The target was the phosphohistidine phosphatase SixA from Oceanospirillaceae.

Target sequence: MKFYLMRHGEAEFTAPSDAQRHLTEQGVALLNRRLDSLKQELHDISCIIHSPYVRTLETAELVSRCFNVSDLYSSDLWTPESSPEKALASLEPYTEHTPLIVTHMPIIAYVEALCCEGNVSSPRSFGCGEISSITADWPAAGLGVLTHRF

Starting binder sequence: MERSPRFRELLENAEDFAAFARAEGLPVPPDGEITPRVVSAAVNLLAALVASGEITEEEAEELYEAHRDVFEQF

The predicted pose of the binder on its target:
């Protein structure tokens, strides 16, 4: 299978709660330019999975619009402190699809490390809007290869 | 010039985020590691203090700016 891991765009701090922080105007503008420049690289996205936070939902909506992907799924398994093992295993139903997952630090870095290195000992930091492309025979520890970073 | 009384308390530990978080009873791990849980709790605390009128929005923004590198991680 192939999947993408994406960190949400730049978000406001002022909000009624952490979960309700919106993307900044600059975050939206930068994401739109970046996604537009990546149309040839990311044209194979078939569905989008996002955590239930406003900033990941809004990022997922920008991806949906840019790539004409209508299948958006919210998942509590992709919150910042969710189990990386459970998050990775949740991709098992998507082996015949190419999902893009919009999530957060640190879980995004732990899932990448778990899948590609077999453990979470040396996670690589993600900036806002950064994307990793991963191929794996199965979405499990040590079975993936990081193919590209955008 | 008049600072909210609650904001003056927040400023007592404002130079170090872990010290600020501990002073406010936020869930700082024993090793002092900055986690998504403690940062989320700090955002929720400041939002609640603004909503109750105990601090102003400008005072909350001052704390976000003082710890921008921490709040940007998540």

All structures and binding outcomes described here were computed rather than measured.

The first step made the binder edits A47W and F74Q, which in silico looked like a large downgrade. In the starting design, A47 lay against target P16, while the terminal F74 rested on target M105 and P106 and hydrogen-bonded through its backbone to H8 and R55. The variant had no reliable pose, so excess bulk at 47 and the lost ring at 74 were both possible causes. The starting design remained the template, the best design so far.

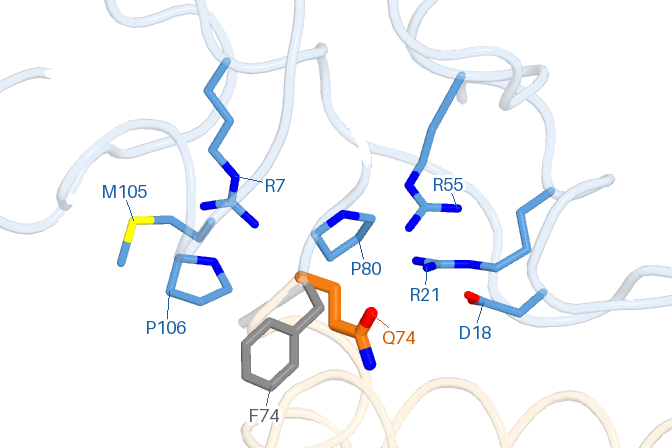
F74Q is overlaid on the earlier pose near target R7, M105 and P106, with the old side chain gray, the new one orange and target residues blue. In every panel, a dashed line is a polar contact in that particular model; the description keeps to bonds found in a majority of the models.

For V43E with F74V, the computation gave much weaker binding. The complex could not be modelled with confidence. Glutamate would have put a negative charge where V43 touched the acidic target D18, and valine may have been too short to replace the ring at 74. Both edits were dropped.

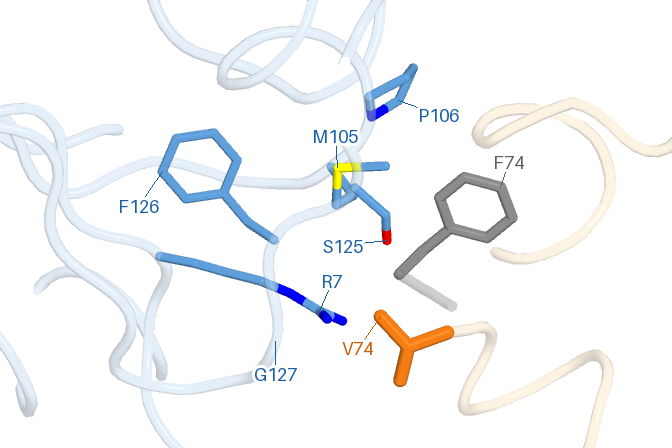
F74V is overlaid on the earlier pose near target R7, M105 and P106.

The V43F and Q73L variant seemed, by prediction, to bind more strongly than the template. Valine had reached only target D18, but phenylalanine spread across F13, A15, S17, D18 and R21, a broader fit that plausibly explained the gain. L73 kept the backbone hydrogen bond to target R7. Elsewhere, the backbone of binder F74 gained a bond to target H104, and binder E72 came close to the like-charged target E10. Both edits entered the template.

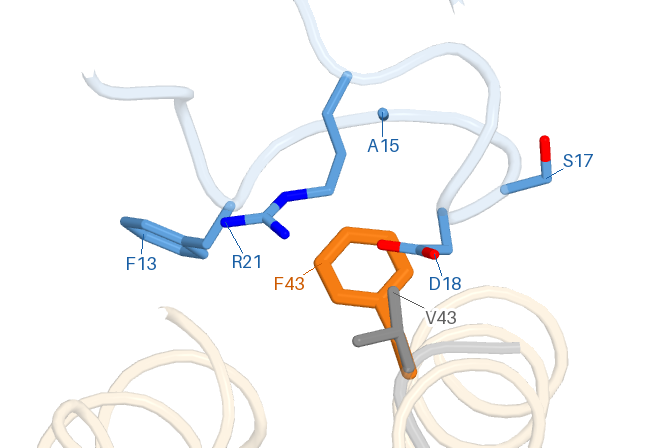
V43F is shown with target F13, A15, S17, D18 and R21.

The binder bearing T35V and R37L was predicted to stick far worse than the template. T35 had grazed target E81, and the backbone of R37 had hydrogen-bonded to it. No dependable pose emerged. Two hydrophobic side chains may have suited this acidic neighbor poorly, and neither was kept.

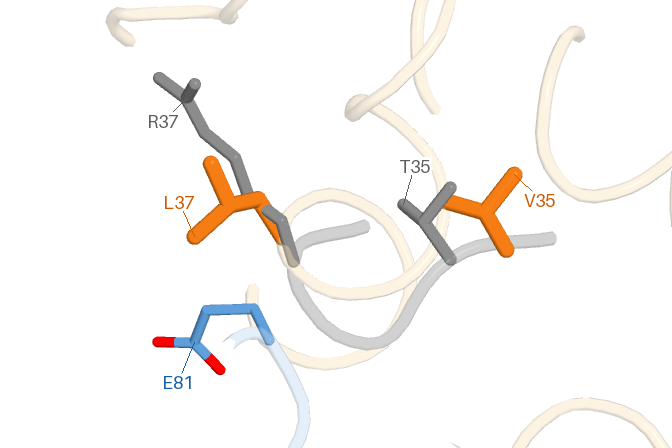
R37L and T35V are shown with target E81.

E72W with F74Y was expected to render the binder less potent at binding. W72 kept the backbone bond to target R7 and replaced the charge clash with contacts to E10 and F13. Y74 retained the backbone bonds to target H8, R55 and H104 and lay against M105 as well as P106. These apparently favorable contacts did not explain the loss, and the template stood.

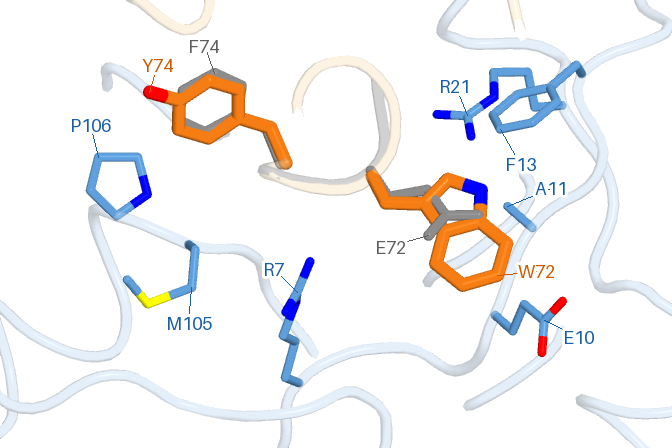
F74Y and E72W are shown with target R7, E10, F13, M105 and P106.

Checked in silico, N44D with L73T looked like a downgrade. Like asparagine, D44 touched target S17 and hydrogen-bonded to the backbone of D18, and T73 still bonded to target R7. With the contacts unchanged, one possible cause was the new negative charge beside D18, and another was threonine's lower helix propensity. The pair was discarded.

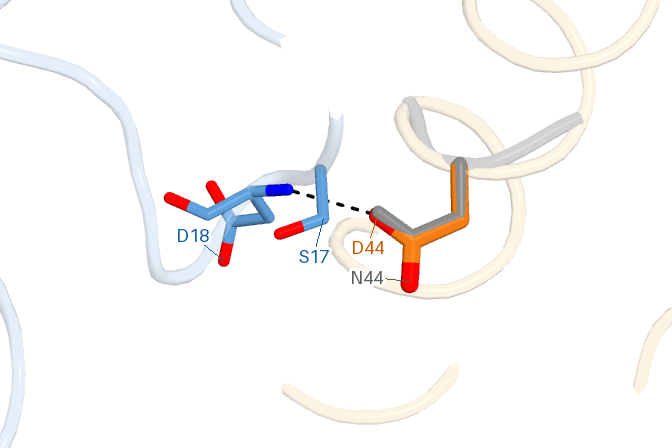
N44D is shown with target S17 and D18.

Tighter binding was computed for E61K with L73M. E61 had made no lasting contact, whereas K61 lay against target F13, as the long aliphatic stem of lysine can do with an aromatic ring. M73 preserved the backbone bond to target R7, and binder E57 gained a hydrogen bond to target T14. The added contacts probably helped, although the step did not separate the two edits. Both were carried forward.

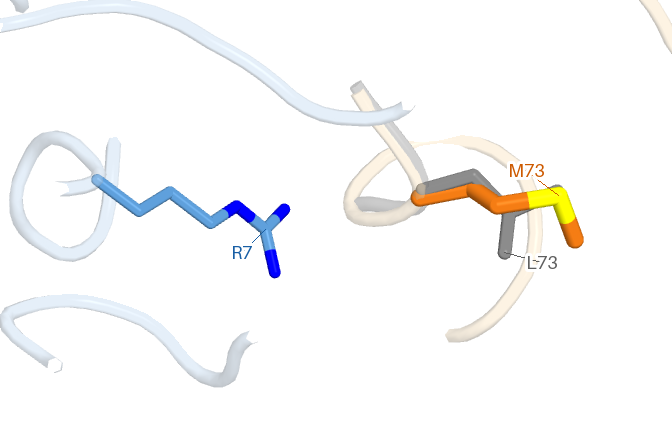
L73M is shown with target R7.

In the model, the E57L and F71L variant seemed to bind far less strongly than the template. L57 touched target F13 and T14 but could not reproduce glutamate's hydrogen bond to T14. L71 lost the backbone bond that F71 had made to target R21. Binder Y64 also lost its bond to R21, and binder F43 drew away from target A15 and S17, suggesting a wider loosening. Neither edit was retained.

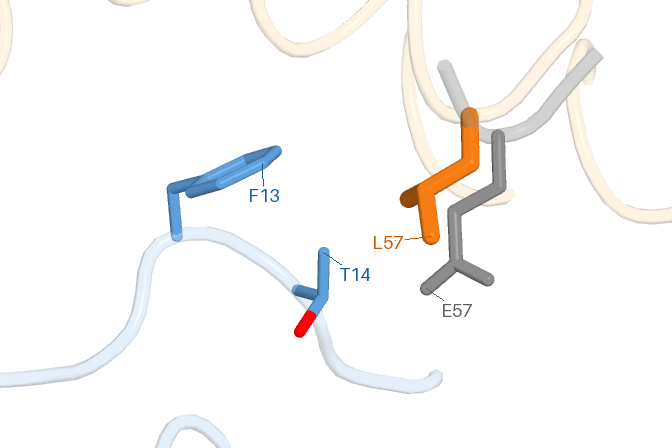
E57L is shown with target F13 and T14.

With F71A and F74Y, the binder was predicted to hold the target much worse. A71 no longer bonded to target R21. Y74 touched only target P106, giving up M105 and the backbone bonds to H8 and H104. Binder A47 and E57 also lost target P16 and T14, respectively. Since tyrosine had kept those backbone bonds in an earlier step, removing the ring at 71 may have unsettled the binder's tail. The template was unchanged.

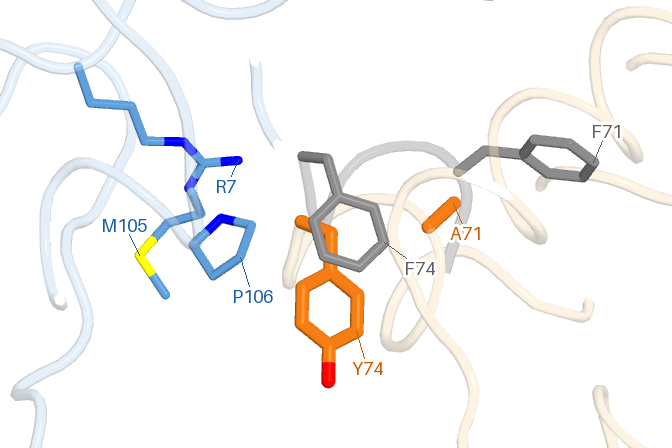
F74Y and F71A are shown with target R7, M105 and P106.

E57D with F71W was expected to make the binder far less potent. Aspartate kept the charge but lost the bond to target T14, perhaps for lack of reach, and W71 only brushed target R21. Binder A47, Y64 and M73 lost their links to target P16, R21 and R7, respectively. Both edits were set aside. Smaller and larger residues at 71 had now accompanied loss of its R21 bond, suggesting that phenylalanine's particular shape positioned the backbone.

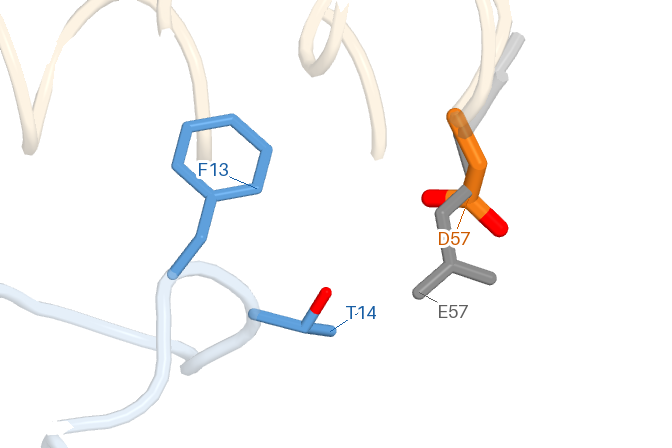
E57D is shown with target F13 and T14.

In silico, F43Y with M73L amounted to a large downgrade. Y43 gained hydrogen bonds to the backbone of target F13 and A15, and L73 kept the bond to R7. However, binder A47 lost target P16 and binder F71 lost target R21. Accommodating the hydroxyl may have shifted the binder at a cost greater than the new bonds repaid, though the change at 73 could also have contributed. Neither edit was adopted.

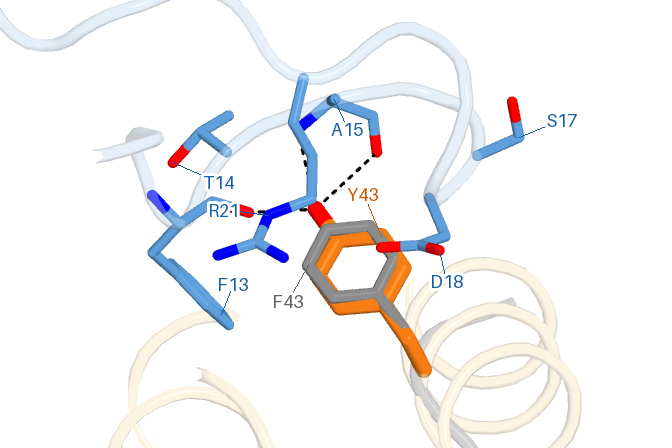
F43Y is shown with target F13, A15, S17, D18 and R21.

The computation for F43H with A47L gave much weaker binding. The smaller, more polar H43 retained only target D18 and R21. L47 moved from target P16 to F13, A15 and S17, and binder L46 also met F13. Meanwhile, binder N44 lost target S17, and binder Y64 and F71 lost their bonds to target R21. The leucines apparently made poor substitutes for a well-seated phenyl ring, and the template was retained.

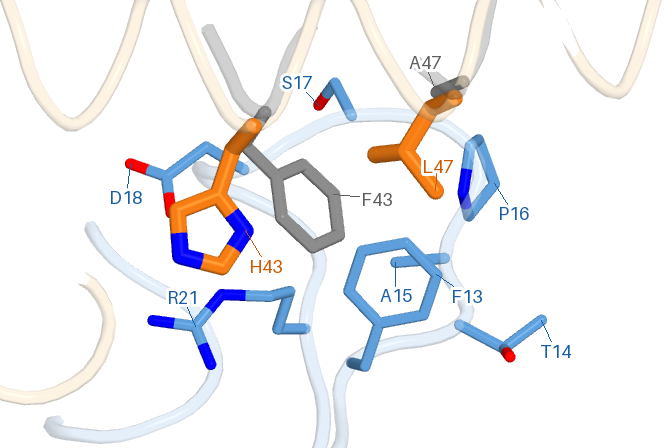
F43H and A47L are shown with target F13, A15, P16, S17, D18 and R21.

The A60M and E72D variant appeared in the prediction to bind about as strongly as the template. A60 had rested against target F13, which the larger methionine only skimmed. D72 kept the backbone bond to target R7 and traded the repulsion from E10 for a salt bridge with R21. A loss and a gain may have cancelled, or both may have mattered little. The edits were not carried forward.

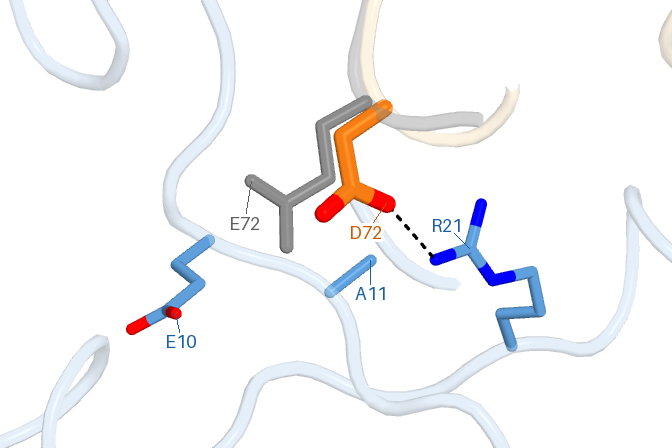
E72D is shown with target E10, A11 and R21.

The binder carrying S40P and Y64R was predicted to stick far worse than the template. S40 had hydrogen-bonded to target D18, while Y64 had lain against target F13 and bonded to R21. The variant could not be placed reliably. Proline would have removed the hydroxyl and strained the helix, and arginine would have brought a positive charge toward R21. Both were rejected.

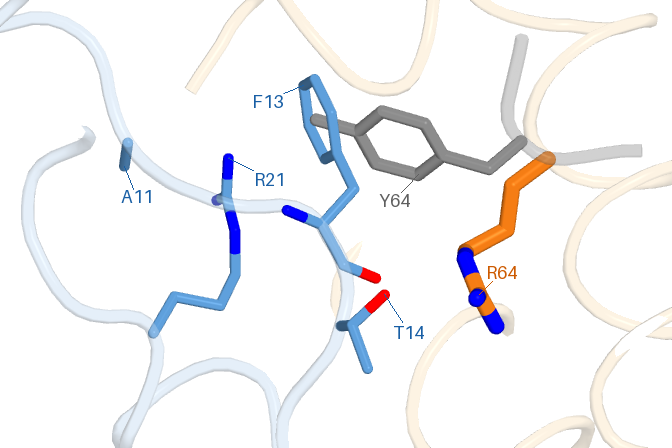
Y64R is shown with target A11, F13, T14 and R21.

R37K with F43R was expected to leave the binder much less potent. Its pose was too uncertain to read. Lysine conserved the charge at 37, whose bond to target E81 had used the backbone. The likelier problem was therefore arginine at 43, which replaced the ring spanning target F13 to R21 with a flexible, charged chain. The template stayed as it was.

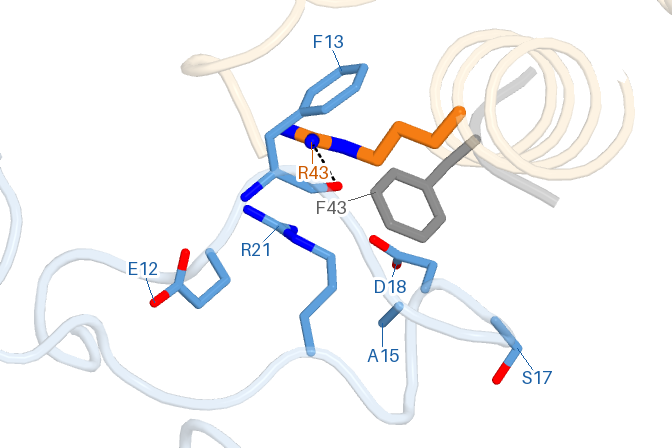
F43R is shown with target F13, A15, S17, D18 and R21.

Tested in silico, E72P with F74Y looked like a severe downgrade, and no trustworthy complex was obtained. In the template, the backbone of E72 bonded to target R7, and that of F74 to H8 and H104. Proline may have distorted this stretch, although every variant containing Y74 had been predicted to bind worse. Neither edit was kept.

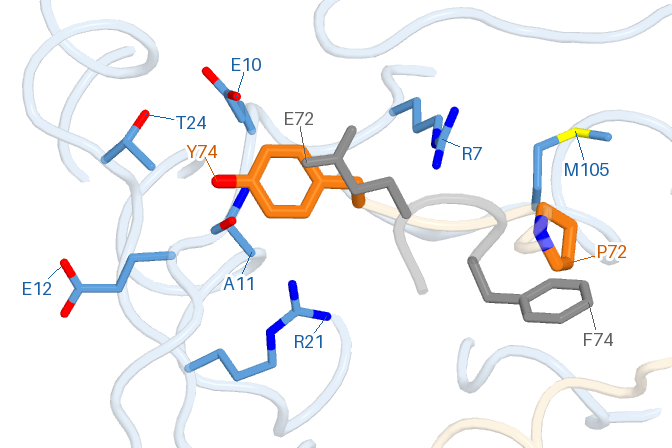
F74Y and E72P are overlaid on the earlier pose near target R7, E10, R21 and M105.

The best design overall came from the seventh step and differed from the start by V43F, E61K and Q73M. It had a confidently modelled interface and was predicted to bind far better than the starting design.

Final binder sequence: MERSPRFRELLENAEDFAAFARAEGLPVPPDGEITPRVVSAAFNLLAALVASGEITEEEAKELYEAHRDVFEMF

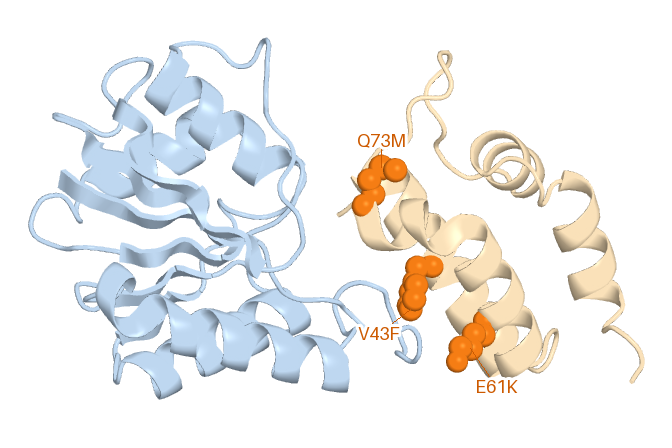
The final complex is shown with the target pale blue, the binder pale orange and the side chains that differ from the start as orange spheres.

The predictions favored a binder that fitted closely around the target loop from F13 to R21. Phenylalanine suited binder position 43, alongside a small A47 against target P16 and polar S40 and N44 bonding to target D18. Binder A60, K61 and Y64 surrounded target F13, and E57 reached target T14. At the binder's tail, F71 and Y64 held target R21, the backbones of E72 and M73 held R7, and F74 bonded to H8 and H104 while its ring covered M105 and P106. Binder P36 and R37 anchored the region around target E81. Aspartate at 72 and methionine at 60 were tolerated together.

Because the edits came in pairs, individual preferences remained inferences. The predictions disfavored variants with polar or charged residues at 43, bulk at 47, proline at 40 or 72, hydrophobic residues at 35 and 37, or any tested replacement of E57, Y64, F71 or F74. They favored added contact that left the hydrogen bonds to target R7 and R21 in place.